The starting design is a nanobody modelled against a DUF1841 family protein from Thermoanaerobacterales. Nothing here has been tested at the bench: the structures and all effects on binding are computed.

Target: MSNKYLRKSLLQVINNQIRNNDPPCTKQTFERLVKTSYPQKRAKEMIAAVLIEEMFYIMKQNKPFDEESFCKKLNDLG

Starting nanobody: QVQLVESGGGLVQPGGSLRLSCAASGSDFVIVTMGWYRQAPGEQRESVASMDFLGKTKYADSVKGRFTISRDNAKNTVALQMNSLKPEDTAVYYCHALTLTYRRAEDYWGQGTQVTVSS

Here is the predicted structure of the unmutated complex.
């Protein structure tokens, strides 16, 4: 999968998380980053980097998505 | 939800070739890995070939050099080119995808397609 297609897919997932407020930490983090002067596109890219890290763990450890770990990392952004 | 549709199975003589195709459809997901498993009667389902979200491939030792997994430039479709087929390659081949939707990693399986290699 090329980086262009991966980036598009990740942004769609993140937009879906924000739209559904699920997990709530994604929308909370997005709004916090934008309020502290990050452009919206940059804020989503920062969230995407955390999502990529979680994808590596899912792939390598054959484990389910760990919402608690994801949210903890998002809370550290900014 | 994600749906996987395989095609391309059939009957072939030893030494022959087949190309399997699998299309993933659905909305708002990212593919973590995608690939092919196979299962012969009385055996456990085994991984044959896979490709991860970075494009890195893995192959079972028994198929290296004979099988090639590839991805369509329009993402979400993978193909398995099977060359130099042997009777021991006879199995039901399943497309598999590990996906991440907005809050959940899930495994999806195709319906399976029969590959039979016999003289």

Numbering runs sequentially along each chain, without an antibody scheme. The nanobody lies against a mostly helical surface. V30, V32 and T33 of CDR1 and D52, F53 and L54 of CDR2 gather around the target's M55, F56 and M59, while D28 hydrogen-bonds to target N16. In CDR3, L100 and A105 meet hydrophobic surface around target I58, Y102 lies along target N16, Q17 and D22, and R103 forms salt bridges with target D22 and E67.

## Mutant 1: V32I and L100I

With V32I and L100I together, the design ranks worse. Originally V32 rests on target M59, and L100 nestles among target L51, M55, I58 and F65. The mutant cannot be placed reliably, so its contacts are unknown. Both mutations keep the greasy character, which suggests a problem of shape, but either could be responsible.

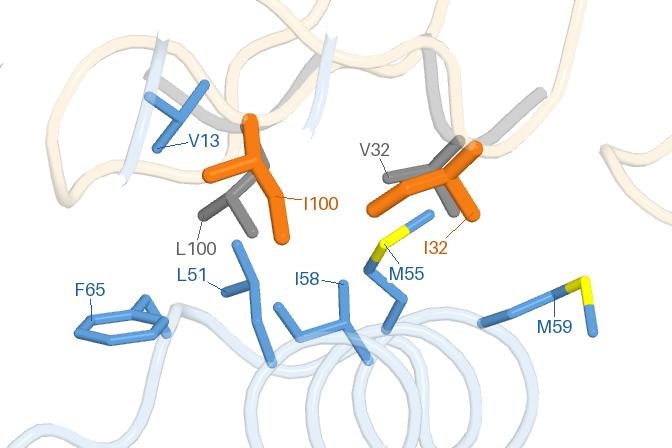
V32I and L100I near target L51, M55, I58, M59 and F65, with old side chains gray, new ones orange and target residues blue. In every panel, a dashed line is a polar contact in that particular model; the discussion ignores those that don't recur across predictions.

## Mutant 2: F29W and Y102K

Pairing F29W with Y102K decreases predicted affinity. F29 only grazes target S9 and V13, whereas Y102 lies against target N16, Q17 and D22, with a backbone hydrogen bond to Q17. A lysine might seem a natural partner for D22, but no dependable binding mode emerges, and its effect cannot be separated from the tryptophan's.

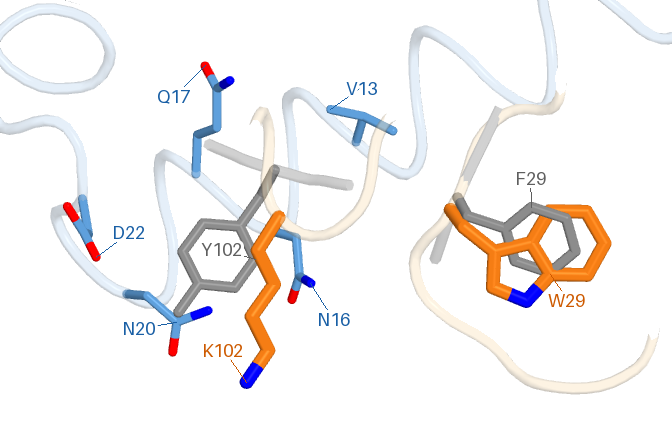
F29W and Y102K laid onto the earlier design's pose, near target V13, N16, Q17 and D22.

## Mutant 3: V30L and R103M

The combination of V30L and R103M is computed to be unfavorable. V30 sits against target S9 and M55, and R103 pairs with target D22 and E67. The mutant's placement is uncertain. Methionine cannot form salt bridges, a plausible cost, although the larger leucine may also fit poorly.

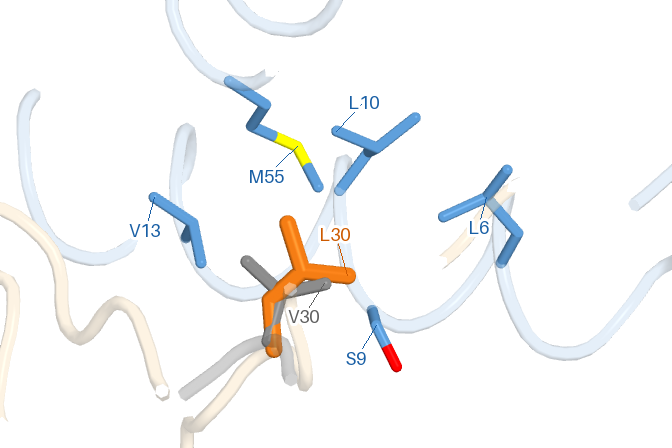
V30L beside target L6, S9, L10, V13 and M55.

## Mutant 4: A105S

A105S ranks better and becomes the working design. Serine keeps alanine's contact with target I58 and adds a hydrogen bond to the backbone of target F65. Exposed loop backbone suits a small hydroxyl, and the new bond apparently outweighs the loss of the salt bridge from binder R103 to target E67.

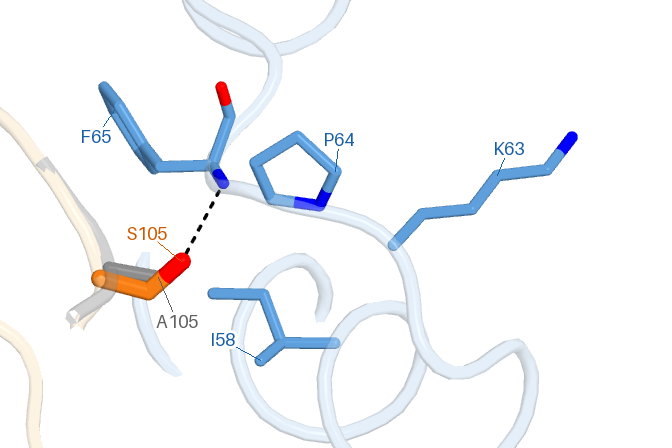
A105S with target I58, K63, P64 and F65.

## Mutant 5: S105W

Predicted affinity decreases sharply with S105W. The hydroxyl that bonded to target F65 is gone, and the model no longer settles on a convincing complex. Since alanine and serine both fit beside target I58, the indole is probably too large. Serine stays.

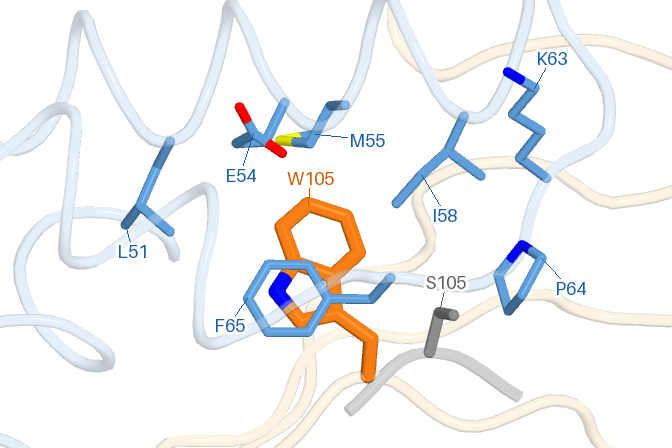
S105W among target L51, E54, M55, I58 and F65.

## Mutant 6: L54I

L54I ranks about level with the working design. Either isomer leans on target F56, so branching seems to matter little here. Binder L100 slips away from target I58 at no evident cost, and leucine is retained at 54.

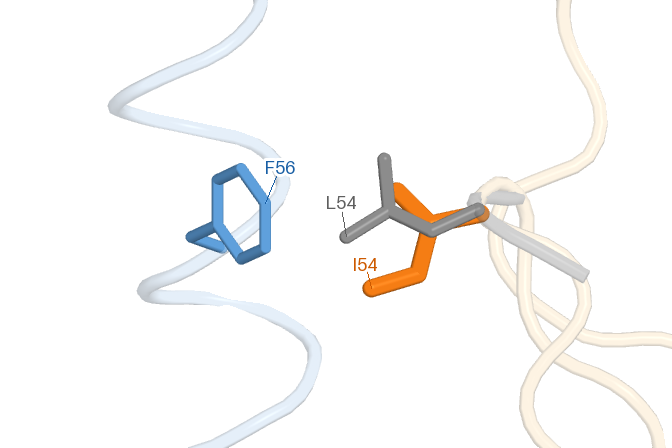
L54I next to target F56.

## Mutant 7: F53I

For F53I, the predicted effect is strongly negative. The phenyl ring spans target L6, M55, F56 and M59, and with isoleucine the pose becomes unreliable. Aromatic rings sit well against methionine and phenylalanine, and a shorter, branched side chain probably cannot cover the same patch.

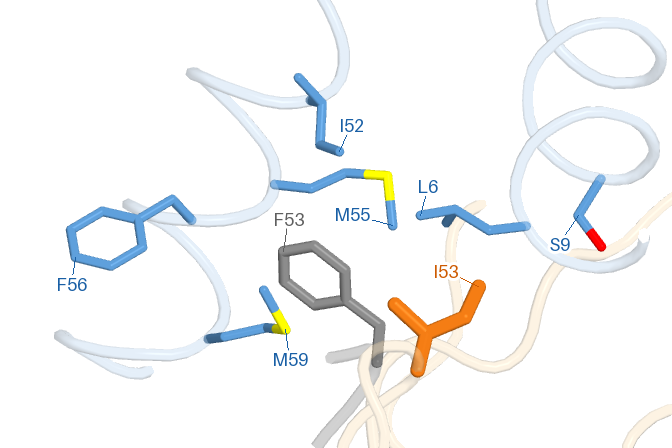
F53I facing target L6, M55, F56 and M59.

## Mutant 8: T101L

T101L leaves predicted affinity essentially unchanged and is not kept. Threonine and leucine alike only brush target V13, so the added hydrophobic surface finds little to bury against. Binder L100 again loses touch with target I58.

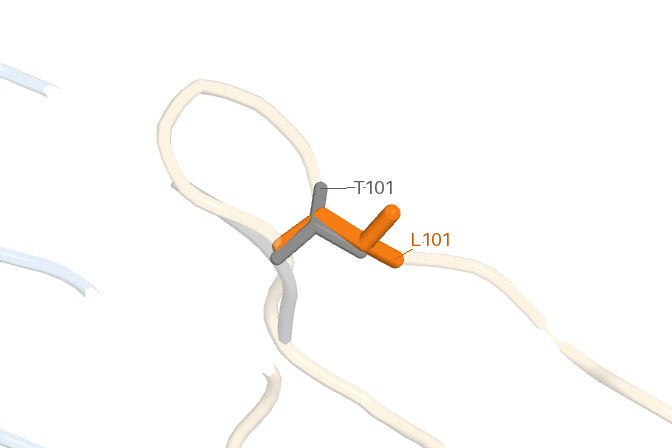
T101L, with no target residue close enough to be drawn.

## Mutant 9: V32W

The V32W mutant ranks far lower. In the working design, valine tucks against target M55 and M59, and tryptophan leaves no trustworthy arrangement. Methionines are accommodating neighbors, but this much bulk likely holds the surfaces apart.

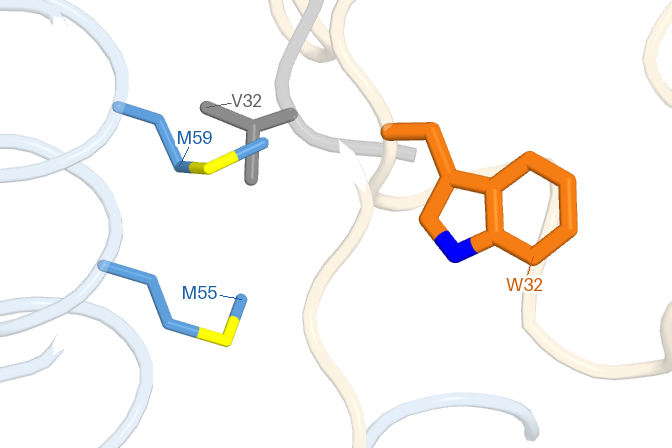
V32W with target M55 and M59.

## Mutant 10: L54Y

L54Y is computed to be unfavorable. Tyrosine still meets target F56, as leucine does, but binder T33 loses its contact with target M59. Given that isoleucine is tolerated, the larger ring may be nudging the neighboring loop out of place.

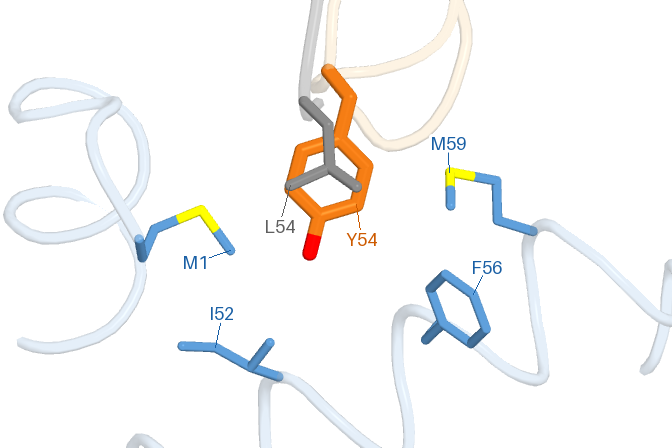
L54Y near target M1, I52, F56 and M59.

## Mutant 11: L100P and Y102V

Introducing L100P and Y102V makes the design rank much worse. Beforehand, L100 contacts target L51, I58 and F65, and Y102 stretches across target N16, Q17, N20 and D22. The mutant has no well-defined pose. Both side chains shrink and proline constrains the CDR3 backbone, but their shares of the loss are unknown.

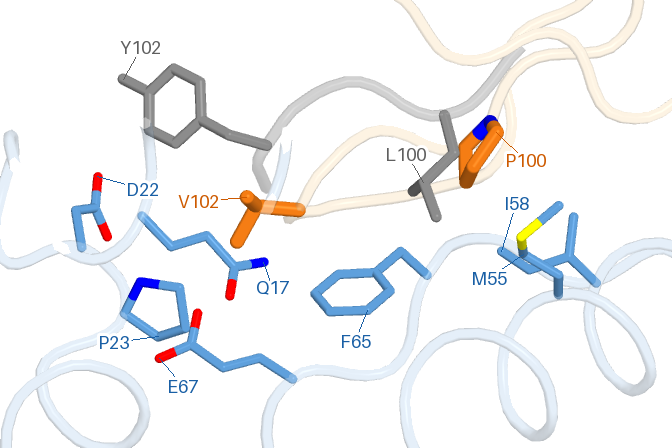
L100P and Y102V laid onto the earlier design's pose, near target Q17, D22, M55, I58 and F65.

## Mutant 12: I31M and Y102Q

Predicted affinity increases with I31M and Y102Q, and both join the working design. Residue 31 only skims target M55, before and after. Q102 keeps the backbone hydrogen bond to target Q17, gives up tyrosine's contact with N16, and adds hydrogen bonds to N20 and to both the side chain and backbone of D22. An amide can donate and accept, which suits this polar corner.

Next door, binder R103 regains its salt bridge with target E67 and settles against target P23 and F65. The contacts point toward glutamine, but a contribution from M31 cannot be excluded.

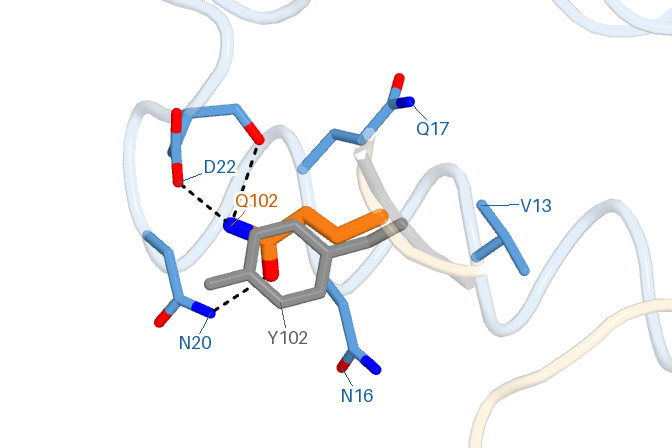
Y102Q with target N16, Q17, N20 and D22.

## Mutant 13: F53V

F53V is computed to be highly unfavorable. Phenylalanine again covers target L6, M55, F56 and M59, while the valine mutant cannot be positioned with confidence. Together with F53I, this suggests that the patch needs a broad ring and that hydrophobicity alone is insufficient.

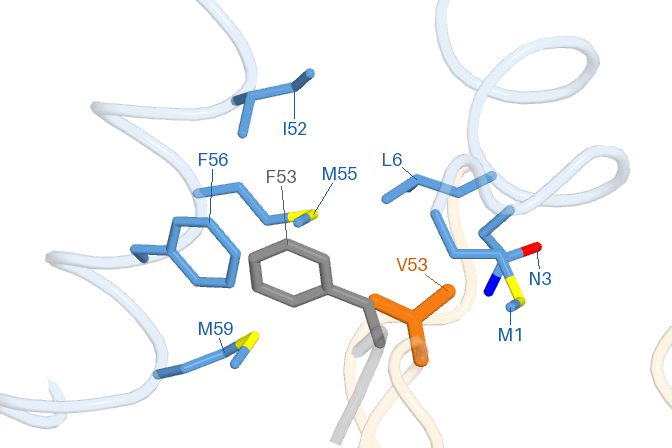
F53V facing target L6, M55, F56 and M59.

## Mutant 14: Q102T

With Q102T the design ranks lower. Threonine preserves the backbone bond to target Q17 and still touches D22, but the hydrogen bonds to N20 and D22 disappear. It is polar yet apparently too short. Because M31 is unchanged, this comparison shows that glutamine's side chain matters, and Q102 stays.

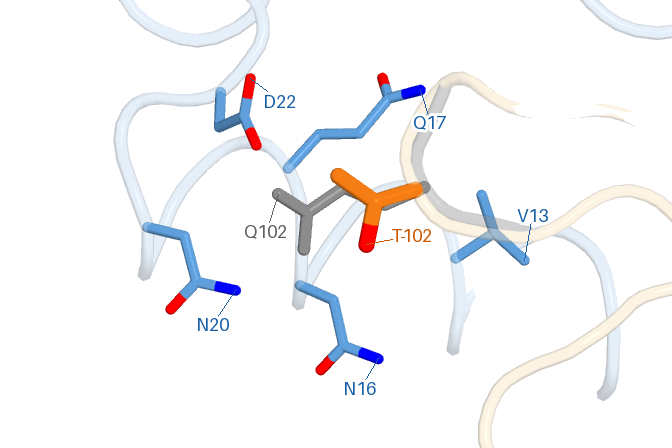
Q102T with target Q17, N20 and D22.

## Mutant 15: V32I

On its own, V32I has a positive predicted effect and is carried forward. Isoleucine keeps valine's contacts with target M55 and M59 and extends to I58. One extra carbon seems to fill space that tryptophan would overfill. This casts suspicion on L100I in the first mutant, although the background has changed since then.

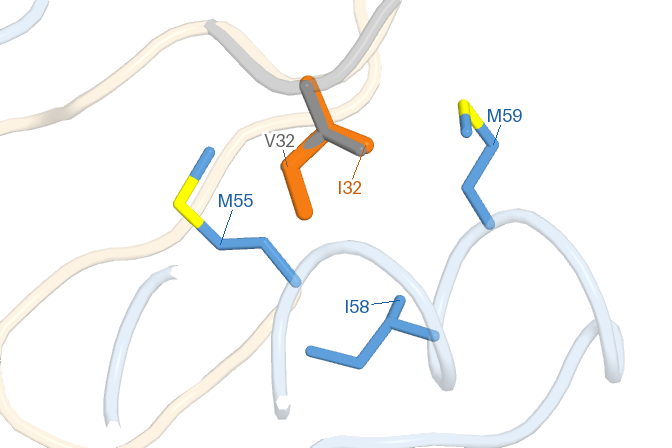
V32I against target M55, I58 and M59.

## Mutant 16: D28F and V30M

Together, D28F and V30M greatly decrease predicted affinity. F28 still touches target N16 but cannot make aspartate's hydrogen bond. M30 retains target S9 and M55 and trades L10 for L6. Farther away, binder Q102 loses its bond to the backbone of target D22, and binder R103 leaves target F65. The disturbance thus appears to reach CDR3, though it cannot be assigned to either mutation alone.

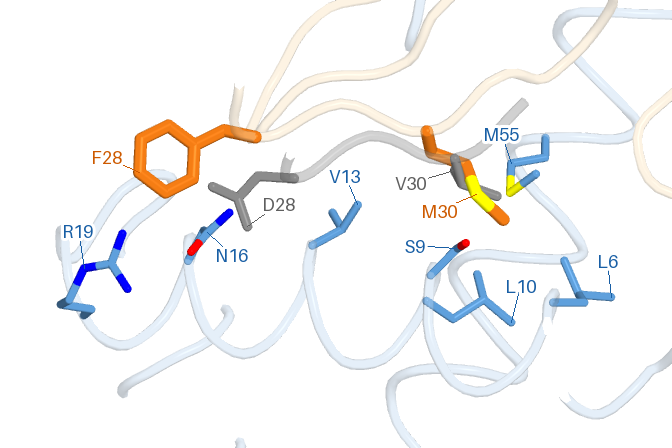
D28F and V30M near target L6, S9, L10, N16 and M55.

## What this target wants

The best design is mutant 15, carrying I31M, V32I, Y102Q and A105S. It ranks far better than the start, and its modelled interface, which includes framework N73 and A74 against target Y5, is of moderate confidence.

Final nanobody: QVQLVESGGGLVQPGGSLRLSCAASGSDFVMITMGWYRQAPGEQRESVASMDFLGKTKYADSVKGRFTISRDNAKNTVALQMNSLKPEDTAVYYCHALTLTQRRSEDYWGQGTQVTVSS

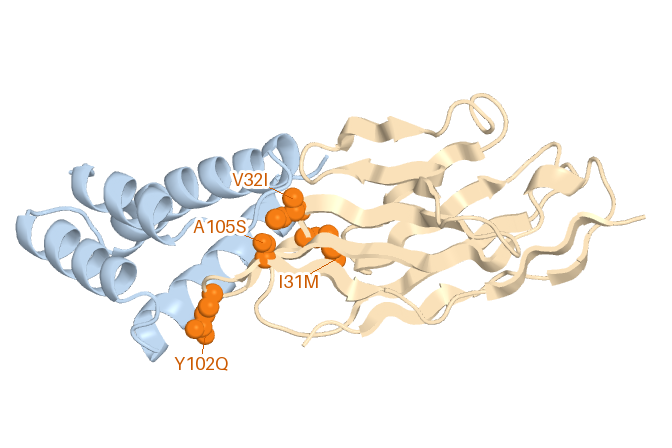
The final complex, with the target pale blue, the binder pale orange and side chains that differ from the start as orange spheres.

The predictions favor a closely fitted hydrophobic center around the target's M55, F56, I58 and M59. On the binder, that means phenylalanine at 53, isoleucine at 32, and leucine or isoleucine at 54. V30 and L100 also line this surface and look worth keeping, though they were changed only in pairs.

Around that center, the predictions favor polar groups of the right length: glutamine at binder position 102 for target N20 and D22, and serine at 105 for the backbone of target F65. Binder R103, paired with target D22 and E67, and binder D28, bonded to target N16, also seem useful, again on evidence from paired mutations.

They disfavor smaller aliphatic residues at binder position 53, threonine in place of glutamine at 102, tyrosine at 54 and tryptophan at 32 or 105. Added hydrophobic surface brings no predicted gain at 101, which hardly reaches the target.